Reading a nanobody's interface with TsaE

A proline sits in a helix of TsaE, the bacterial tRNA threonylcarbamoyladenosine biosynthesis protein, with its greasy ring and backbone carbonyl open to a partner. Around it lie leucines, isoleucines and a methionine, bordered by polar residues. Our binder is a nanobody, numbered sequentially along its chain. Every structure and outcome here comes from a model's prediction, and none from an experiment.

The target: METIITNSVKQTQEIGTKLARKLRKGDIVCLYGNLGSGKTSFVQGLAKGLGISKRIISPTFIIMRSYEIKNYNFYHIDLYRIYGKDDLIPLGITELIKSRENILAIEWAEKLNEVLPQKRIDLHFKQVDENTRSILMERHE

The starting nanobody: EVQLVESGGGVVQPGGSLRLSCVASRITIRDNLMAWYRQTPGNQRDWLATIQPGNFTVYADSVKGRFTVSRDNAKNTVYLQMNSLRPEDTALYYCRDLNYDYWGQGTLVTVSS

Here is the predicted structure of the unmutated complex.
């Protein structure tokens, strides 16, 4: 369990890039926090650290985007619009999680409920003030 | 106006095969979550299959191994290949864009001897 304080979007992105260096195929990153708490900025840094040059845009309305990494994909998933199990099943999120073939970054991961994987990295984002964010990182085995 | 138009339905004997098509217009489906559903009279629409961005596919247990969803981005079309058809597969089949919640009008599949 580690708490990191950032004072800019750039610093939040840098923490994401640093985490990416430790990620492997099948890792699942779960992001928690309110709108404006730094989740998407973190994912932008994560994608950069994974070698993705494509522009990262929050998939809040389109639910998910995939990005190619050499031999597998990075999925950026945003569950903001999802309400309950009936919304999740047609999306195939459970199967993506279970396959462990790709790296997933899941915003609003509290929507997963019983689909939440035991092996994961949790990131809890809080806005401390206008320019300051707090990121609590927990790895679950 | 966005449209999803299904076609390829018809009457087929048990054990037979059909391929359904869903052609999209005024929306590009390349990176969308596209799904197939079916409905029998008096029942809710049942989810069957989804193709995700990146072409990962998922299936309901009732059709796994018999149905295959695929996409042709050049034709802006999603397909449902249905094999080993049974009488209980008789239904109105719908295409859906899960991102924007658009539905097609449906195409009827009847499986009878």
């Amino acid at each position: 369990m580690e708490t990191i304080i950032t004072n800019s979007v750039k610093q939040t992105q840098e923490i994401g890039t640093k985490l990416a260096r430790k990620l492997r195929k099948g890792d699942i990153v779960c992001l928690y926090g309110n709108l404006g708490s730094g989740k998407t900025s973190f994912v932008q840094g994560l994608a950069k650290g994974l070698g993705i040059s494509k522009r990262i845009i929050s998939p809040t309305f389109i639910i998910m985007r995939s990005y190619e990494i050499k031999n597998y994909n990075f999925y950026h998933i945003d569950l903001y619009r999802i309400y309950g199990k009936d919304d999740l099943i047609p999306l195939g999120i459970t199967e993506l999680i279970k396959s462990r073939e790709n790296i997933l970054a899941i915003e609003w991961a509290e929507k997963l409920n019983e689909v939440l994987p035991q092996k994961r990295i949790d990131l809890h984002f809080k806005q401390v003030d206008e320019n300051t964010r707090s990121i609590l990182m927990e790895r679950h085995e | 106006e966005v449209q999803l138009v299904e076609s390829g339905g018809g009457v087929v004997q048990p054990g037979g095969s059909l391929r359904l098509s869903c052609v999209a217009s005024r929306i590009t489906i390349r990176d969308n979550l596209m799904a197939w559903y079916r409905q029998t009279p008096g029942n809710q629409r049942d989810w069957l299959a989804t193709i995700q961005p990146g072409n990962f596919t998922v299936y309901a247990d009732s059709v796994k191994g018999r149905f295959t969803v695929s996409r042709d981005n050049a034709k802006n079309t999603v397909y449902l290949q249905m094999n080993s058809l049974r009488p209980e597969d008789t239904a109105l089949y719908y295409c859906r864009d899960l991102n924007y919640d658009y539905w097609g009008q449906g195409t009827l599949v009847t499986v009878s001897s």

That proline is the target's Pro90. The binder meets it with framework Trp47, Thr50 of CDR2 and Leu98 of CDR3. Elsewhere, CDR2 reaches from the target's Met64 to its Glu95, while CDR3 rests against its Ile62. Each new design is built on the best design so far and compared with it.

The binder's Leu98 lies against the target's Pro90 and Leu91. Does L98R affect binding? It seems to: predicted binding weakens sharply. Arg98 forms a salt bridge with the target's Asp87 and still touches Leu91, but both it and the binder's Thr50 lose their nonpolar contact with Pro90. The new charge pair probably cannot repay uncovering the proline.

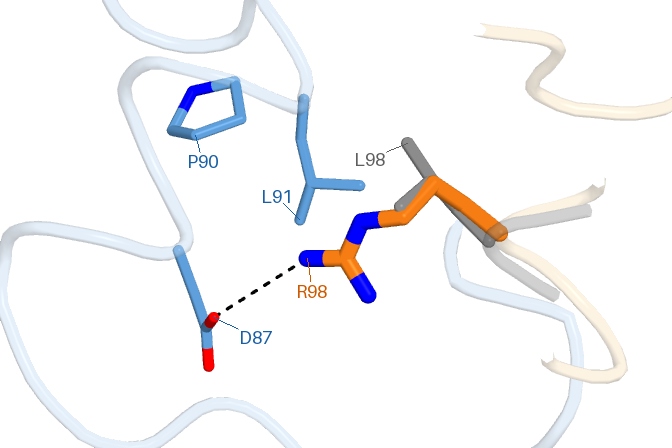
L98R near the target's Asp87, Pro90 and Leu91, with the old side chain gray, the new one orange and target residues blue. In every panel, a dashed line is a polar contact in that particular model; the description keeps to bonds found in a majority of the models.

The binder's Asn32, in CDR1, has no consistent target contact, while Gly54, in CDR2, hydrogen-bonds through its backbone to the target's Ser66. If we introduce N32L and G54A, should we expect improvement? No, expect no meaningful change. Leu32 stays clear of the target, and Ala54 only grazes its Ser66, Asn73 and Tyr75. The binder's Pro53 also loses a backbone hydrogen bond to Tyr75. The starting design stays.

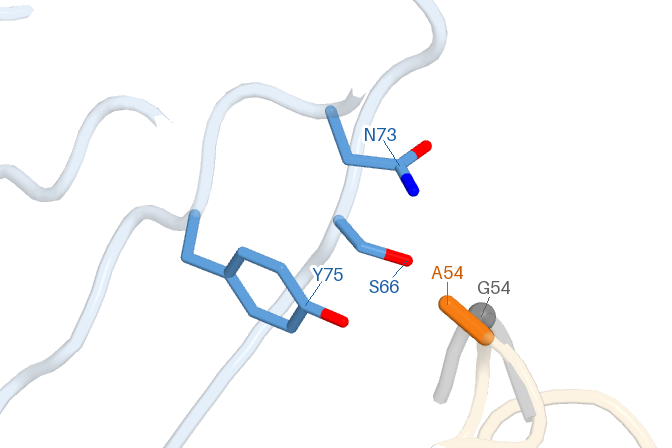
G54A beside the target's Ser66, Asn73 and Tyr75.

In CDR3, the binder's Asn99 touches the target's Ile62 and hydrogen-bonds to its backbone. Does N99V make the binder stickier? No, it is modelled as about equally sticky. Val99 meets the target's Phe61 and Ile62, and its backbone bonds to Arg81, while the binder's Thr50 slips off the Pro90 ring. Gains and losses may cancel, and Asn99 remains.

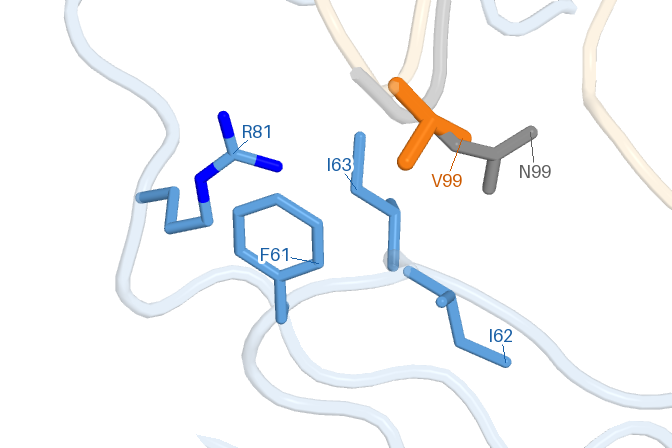
N99V with the target's Phe61, Ile62, Ile63 and Arg81.

The binder's Gln52 touches the target's Met64 and Leu96 and hydrogen-bonds to the backbone of Leu91 and Gly92. Its neighbor Pro53 touches Met64 and makes a backbone bond to Tyr75. Is a design with Q52Y and P53F tighter or looser? Much looser, by prediction, and the binder can no longer be placed reliably. Two aromatic rings may crowd the site, or losing proline may reshape CDR2.

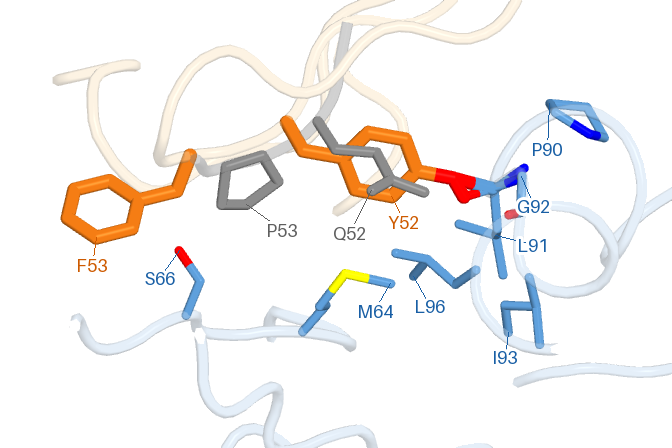
Q52Y and P53F near the target's Met64, Ser66, Leu91 and Leu96.

Now take Q52A with G54F, replacing that well-connected glutamine and the glycine bonded to the target's Ser66. Is predicted binding lower or higher? Lower. Ala52 makes no lasting contact, and the binder's Pro53 leaves the target's Met64. Phe54 reaches the target's Ser66, Glu68 and Asn73, and the binder's Phe56 picks up Gly92. Contacts at the rim plausibly fail to replace those around Met64, though the two substitutions cannot be judged apart.

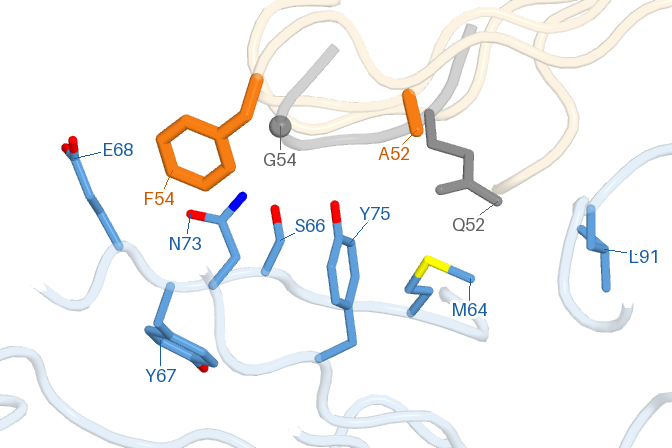
G54F and Q52A with the target's Met64, Ser66, Glu68 and Asn73.

The binder's Thr50 touches the target's Pro90 and hydrogen-bonds to its backbone. Does T50W affect binding? It appears to: computed binding falls steeply, and no dependable bound arrangement emerges. Tryptophan removes the hydroxyl and probably needs more room than this spot offers.

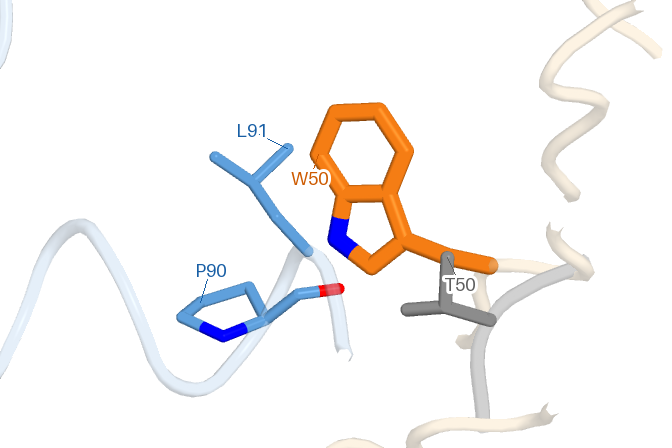
T50W beside the target's Pro90 and Leu91.

Return to the binder's Gly54, bonded to the target's Ser66, and Asn99, bonded to its Ile62. With G54A and N99S, should we expect improvement? Yes, improvement is expected, and this becomes the best design so far. Ser99 keeps the contact and backbone bond with Ile62, and Ala54 brushes Ser66, Asn73 and Tyr75. The binder's Leu33 loses the target's Leu91, and Thr50 loses the Pro90 ring. These contacts don't explain the gain, and neither substitution has been tested alone.

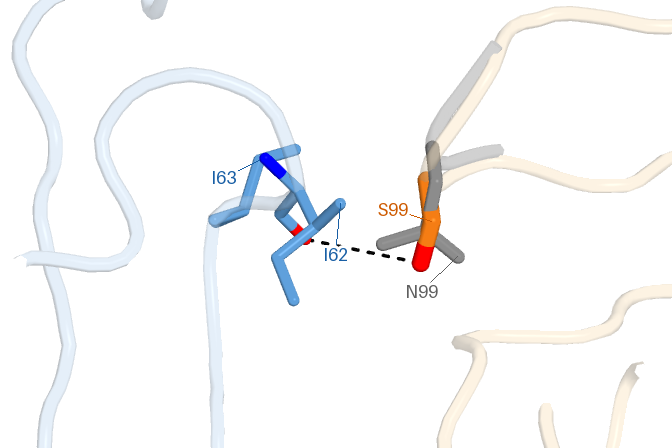
N99S with the target's Ile62 and Ile63.

In CDR1, the binder's Leu33 rests on the target's Ile63 and Met64. Does L33E make the binder stickier? No, it is predicted to be far less sticky, with its position on the target left uncertain. A carboxylate would likely shed water here without finding a partner among those nonpolar side chains.

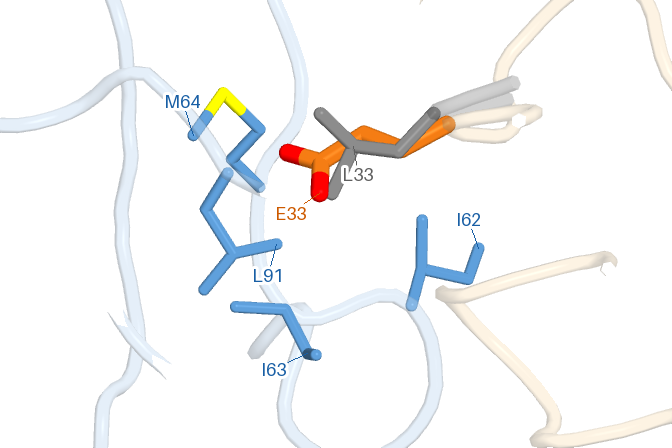
L33E near the target's Ile62, Ile63, Met64 and Leu91.

The binder's Ala54 just skims the target's Ser66, Asn73 and Tyr75, and Leu98 covers its Pro90. Is a design with A54Q and L98Q tighter or looser? Far looser in the model. Gln54 hydrogen-bonds to Ser66 and touches Asn73, while Gln98 trades Pro90 for the target's Leu91. Leaving the proline echoes the arginine result, although Gln54 may share the blame.

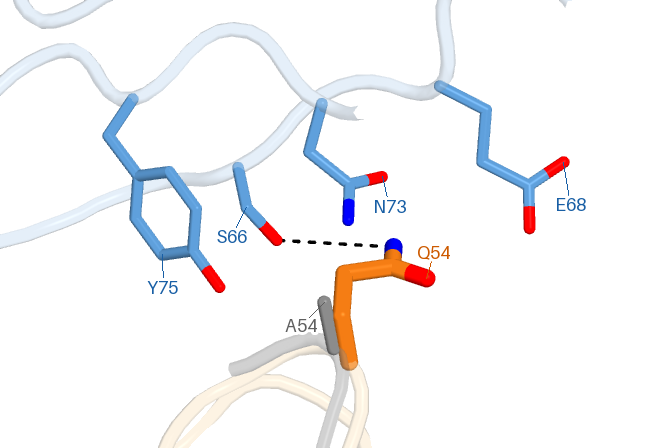
A54Q with the target's Ser66, Glu68, Asn73 and Tyr75.

The binder's Gln52 still touches the target's Met64 and bonds to the backbone of Leu91 and Gly92, while the binder's Ser99 bonds to Ile62. Is predicted binding lower or higher after Q52S and S99F? Much lower, with no trustworthy placement of the binder. Serine may be too short to reach Met64, phenylalanine may be too bulky beside Ile62, or both.

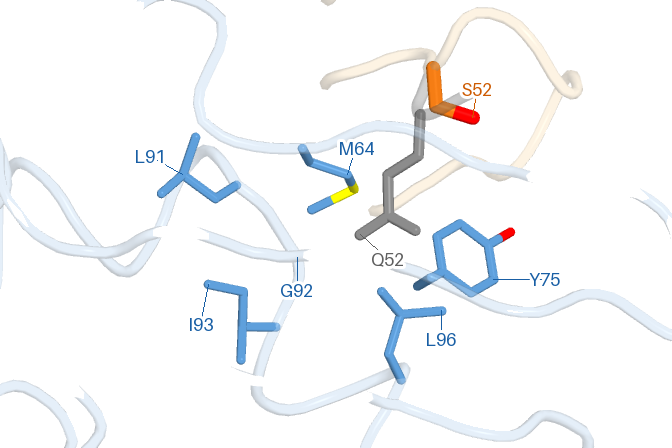
Q52S near the target's Met64, Leu91, Gly92 and Leu96.

The binder's Leu33 sits on the target's Ile63 and Met64, and Leu98 on its Pro90. Do L33F and L98I affect binding? They seem to: modelled binding weakens. Both new residues keep the old partners and add the target's Leu91. The binder's Thr50 regains the Pro90 ring, while Phe56 loses the target's Leu96. Shape may matter as much as greasiness, but the contacts give no clear cause.

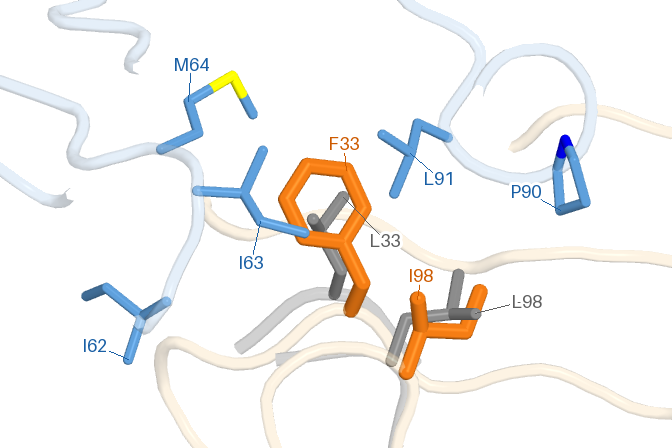
L33F and L98I with the target's Ile63, Met64, Pro90 and Leu91.

In CDR3, the binder's Tyr100 leans on the target's Phe61 and Ile62. If we introduce Y100N, should we expect improvement? No, expect little change. Asn100 keeps Phe61 and gives up Ile62, which suggests that the ring contributes little. Tyr100 stays.

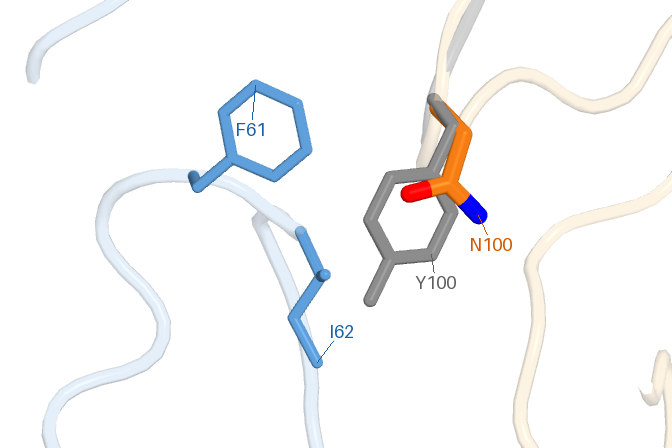
Y100N beside the target's Phe61 and Ile62.

In CDR2, the binder's Phe56 lies along the target's Glu95, Leu96 and Ser99, while Ala54 lightly meets its Ser66, Asn73 and Tyr75. Do A54Q and F56W make the binder stickier? No, the prediction is far less sticky. Gln54 again bonds to Ser66, and Trp56 exchanges Glu95 for the target's Glu101. The larger ring may sit poorly on the helix, but glutamine at 54 now appears in two large declines and could also contribute.

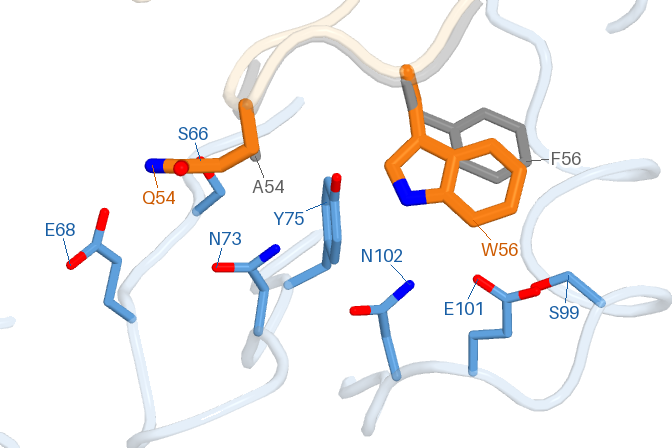
F56W and A54Q near the target's Ser66, Asn73, Ser99 and Glu101.

Consider A54L alone, at the binder position that so lightly touches the target's Ser66, Asn73 and Tyr75. Is this design tighter or looser? Neither; its predicted affinity is about the same. Leu54 lies against the target's Ser66, Glu68 and Asn73. This polar rim apparently has room for a leucine but little to offer it, and Ala54 stays.

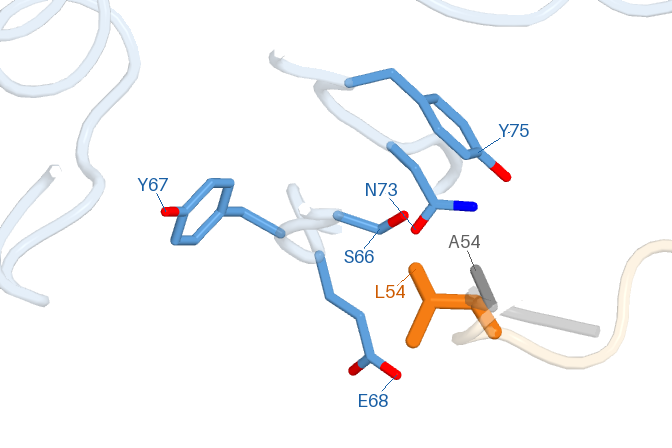
A54L with the target's Ser66, Glu68, Asn73 and Tyr75.

The binder's Val58, in CDR2, touches the target's Gly92 and Glu95. Is computed binding lower or higher after V58A? Higher, and the substitution is carried forward. Ala58 keeps only Glu95, while the backbone of the binder's Leu98 gains a hydrogen bond to the target's Arg81. Trimming the branched side chain may let the whole binder settle more comfortably.

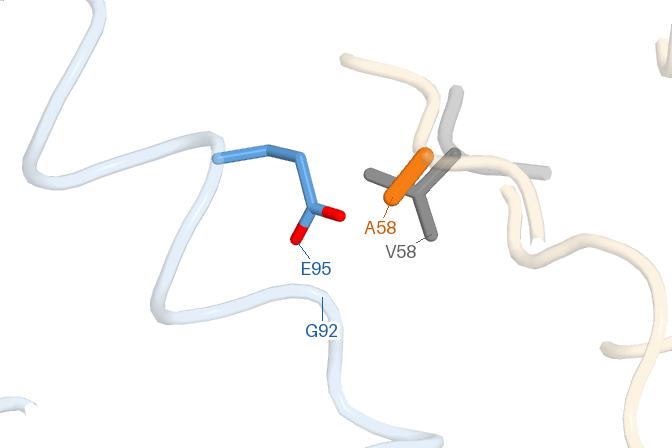
V58A beside the target's Gly92 and Glu95.

The binder's Tyr100 still rests on the target's Phe61 and Ile62. Does Y100F affect binding? In the model, it doesn't appear to. Phe100 keeps both contacts, so the hydroxyl seems dispensable, consistent with the tolerance of asparagine here. We keep the tyrosine.

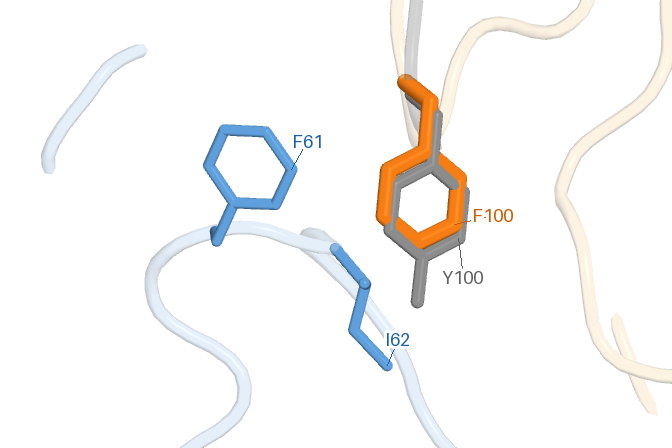
Y100F with the target's Phe61 and Ile62.

Back at the binder's Gln52, we have contact with the target's Met64 and hydrogen bonds to the backbone of Leu91 and Gly92. Should we expect Q52L to improve the binder? Yes, improvement is expected, giving a new best design so far. Leu52 keeps Met64 but forfeits those bonds, and the bond from the binder's Leu98 to the target's Arg81 disappears too. Burying an amide costs energy, so a similarly sized nonpolar side chain may simply suit the methionine better.

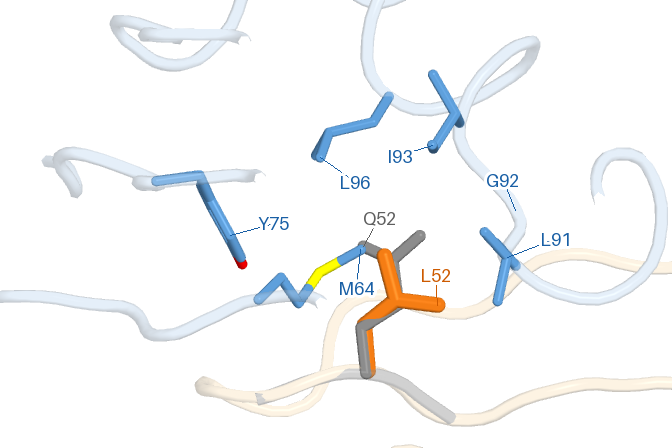
Q52L near the target's Met64, Leu91, Gly92 and Leu96.

The binder's Leu52 now touches the target's Met64. Does L52F make the binder stickier? No, it is predicted to be much less sticky. Phe52 reaches the target's Met64, Gly92, Ile93 and Leu96. The binder's Trp47 gains a bond to the Pro90 backbone, and both Trp47 and Ala58 meet Gly92. Despite the added contacts, the rigid ring may push the binder into a poorer fit. Leu52 stays.

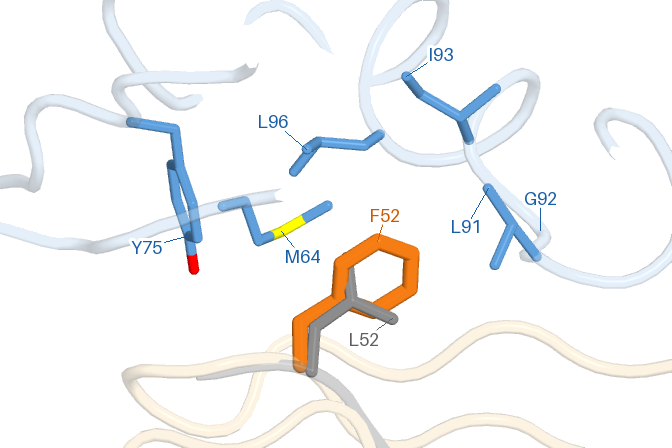
L52F with the target's Met64, Gly92, Ile93 and Leu96.

The best design overall carries Q52L, G54A, V58A and N99S. It is predicted to bind far better than the start, with a confidently modelled interface.

Its sequence: EVQLVESGGGVVQPGGSLRLSCVASRITIRDNLMAWYRQTPGNQRDWLATILPANFTAYADSVKGRFTVSRDNAKNTVYLQMNSLRPEDTALYYCRDLSYDYWGQGTLVTVSS

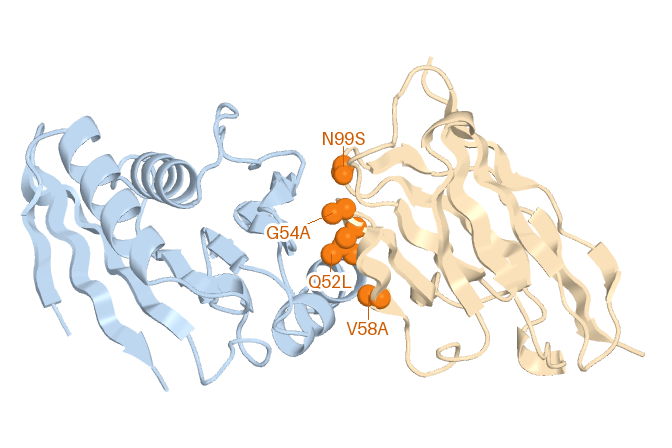
The final complex, with the target pale blue, the binder pale orange and the side chains that differ from the start as orange spheres.

So what does TsaE want from a binder? The predictions favor close nonpolar cover of its Pro90 and Met64. Around Pro90, that means the binder's Leu98 and framework Tyr37 and Trp47, with a small Thr50 bonding to the proline's backbone. Around Met64, it means leucines at 33 and 52, alongside Pro53, whose backbone bonds to the target's Tyr75. Along the helix bearing the target's Glu95 and Leu96, the favored design keeps Phe56 and has a small alanine at 58.

The edges look more forgiving. Binder position 54 accepts alanine or leucine, 99 accepts a modest side chain beside the target's Ile62, and 100 tolerates tyrosine, phenylalanine or asparagine. The predictions disfavor glutamate at 33, arginine at 98, tryptophan at 50 and phenylalanine at 52. They also warn against judging a design by its added contacts, since a side chain that fits its surroundings can do better while touching less.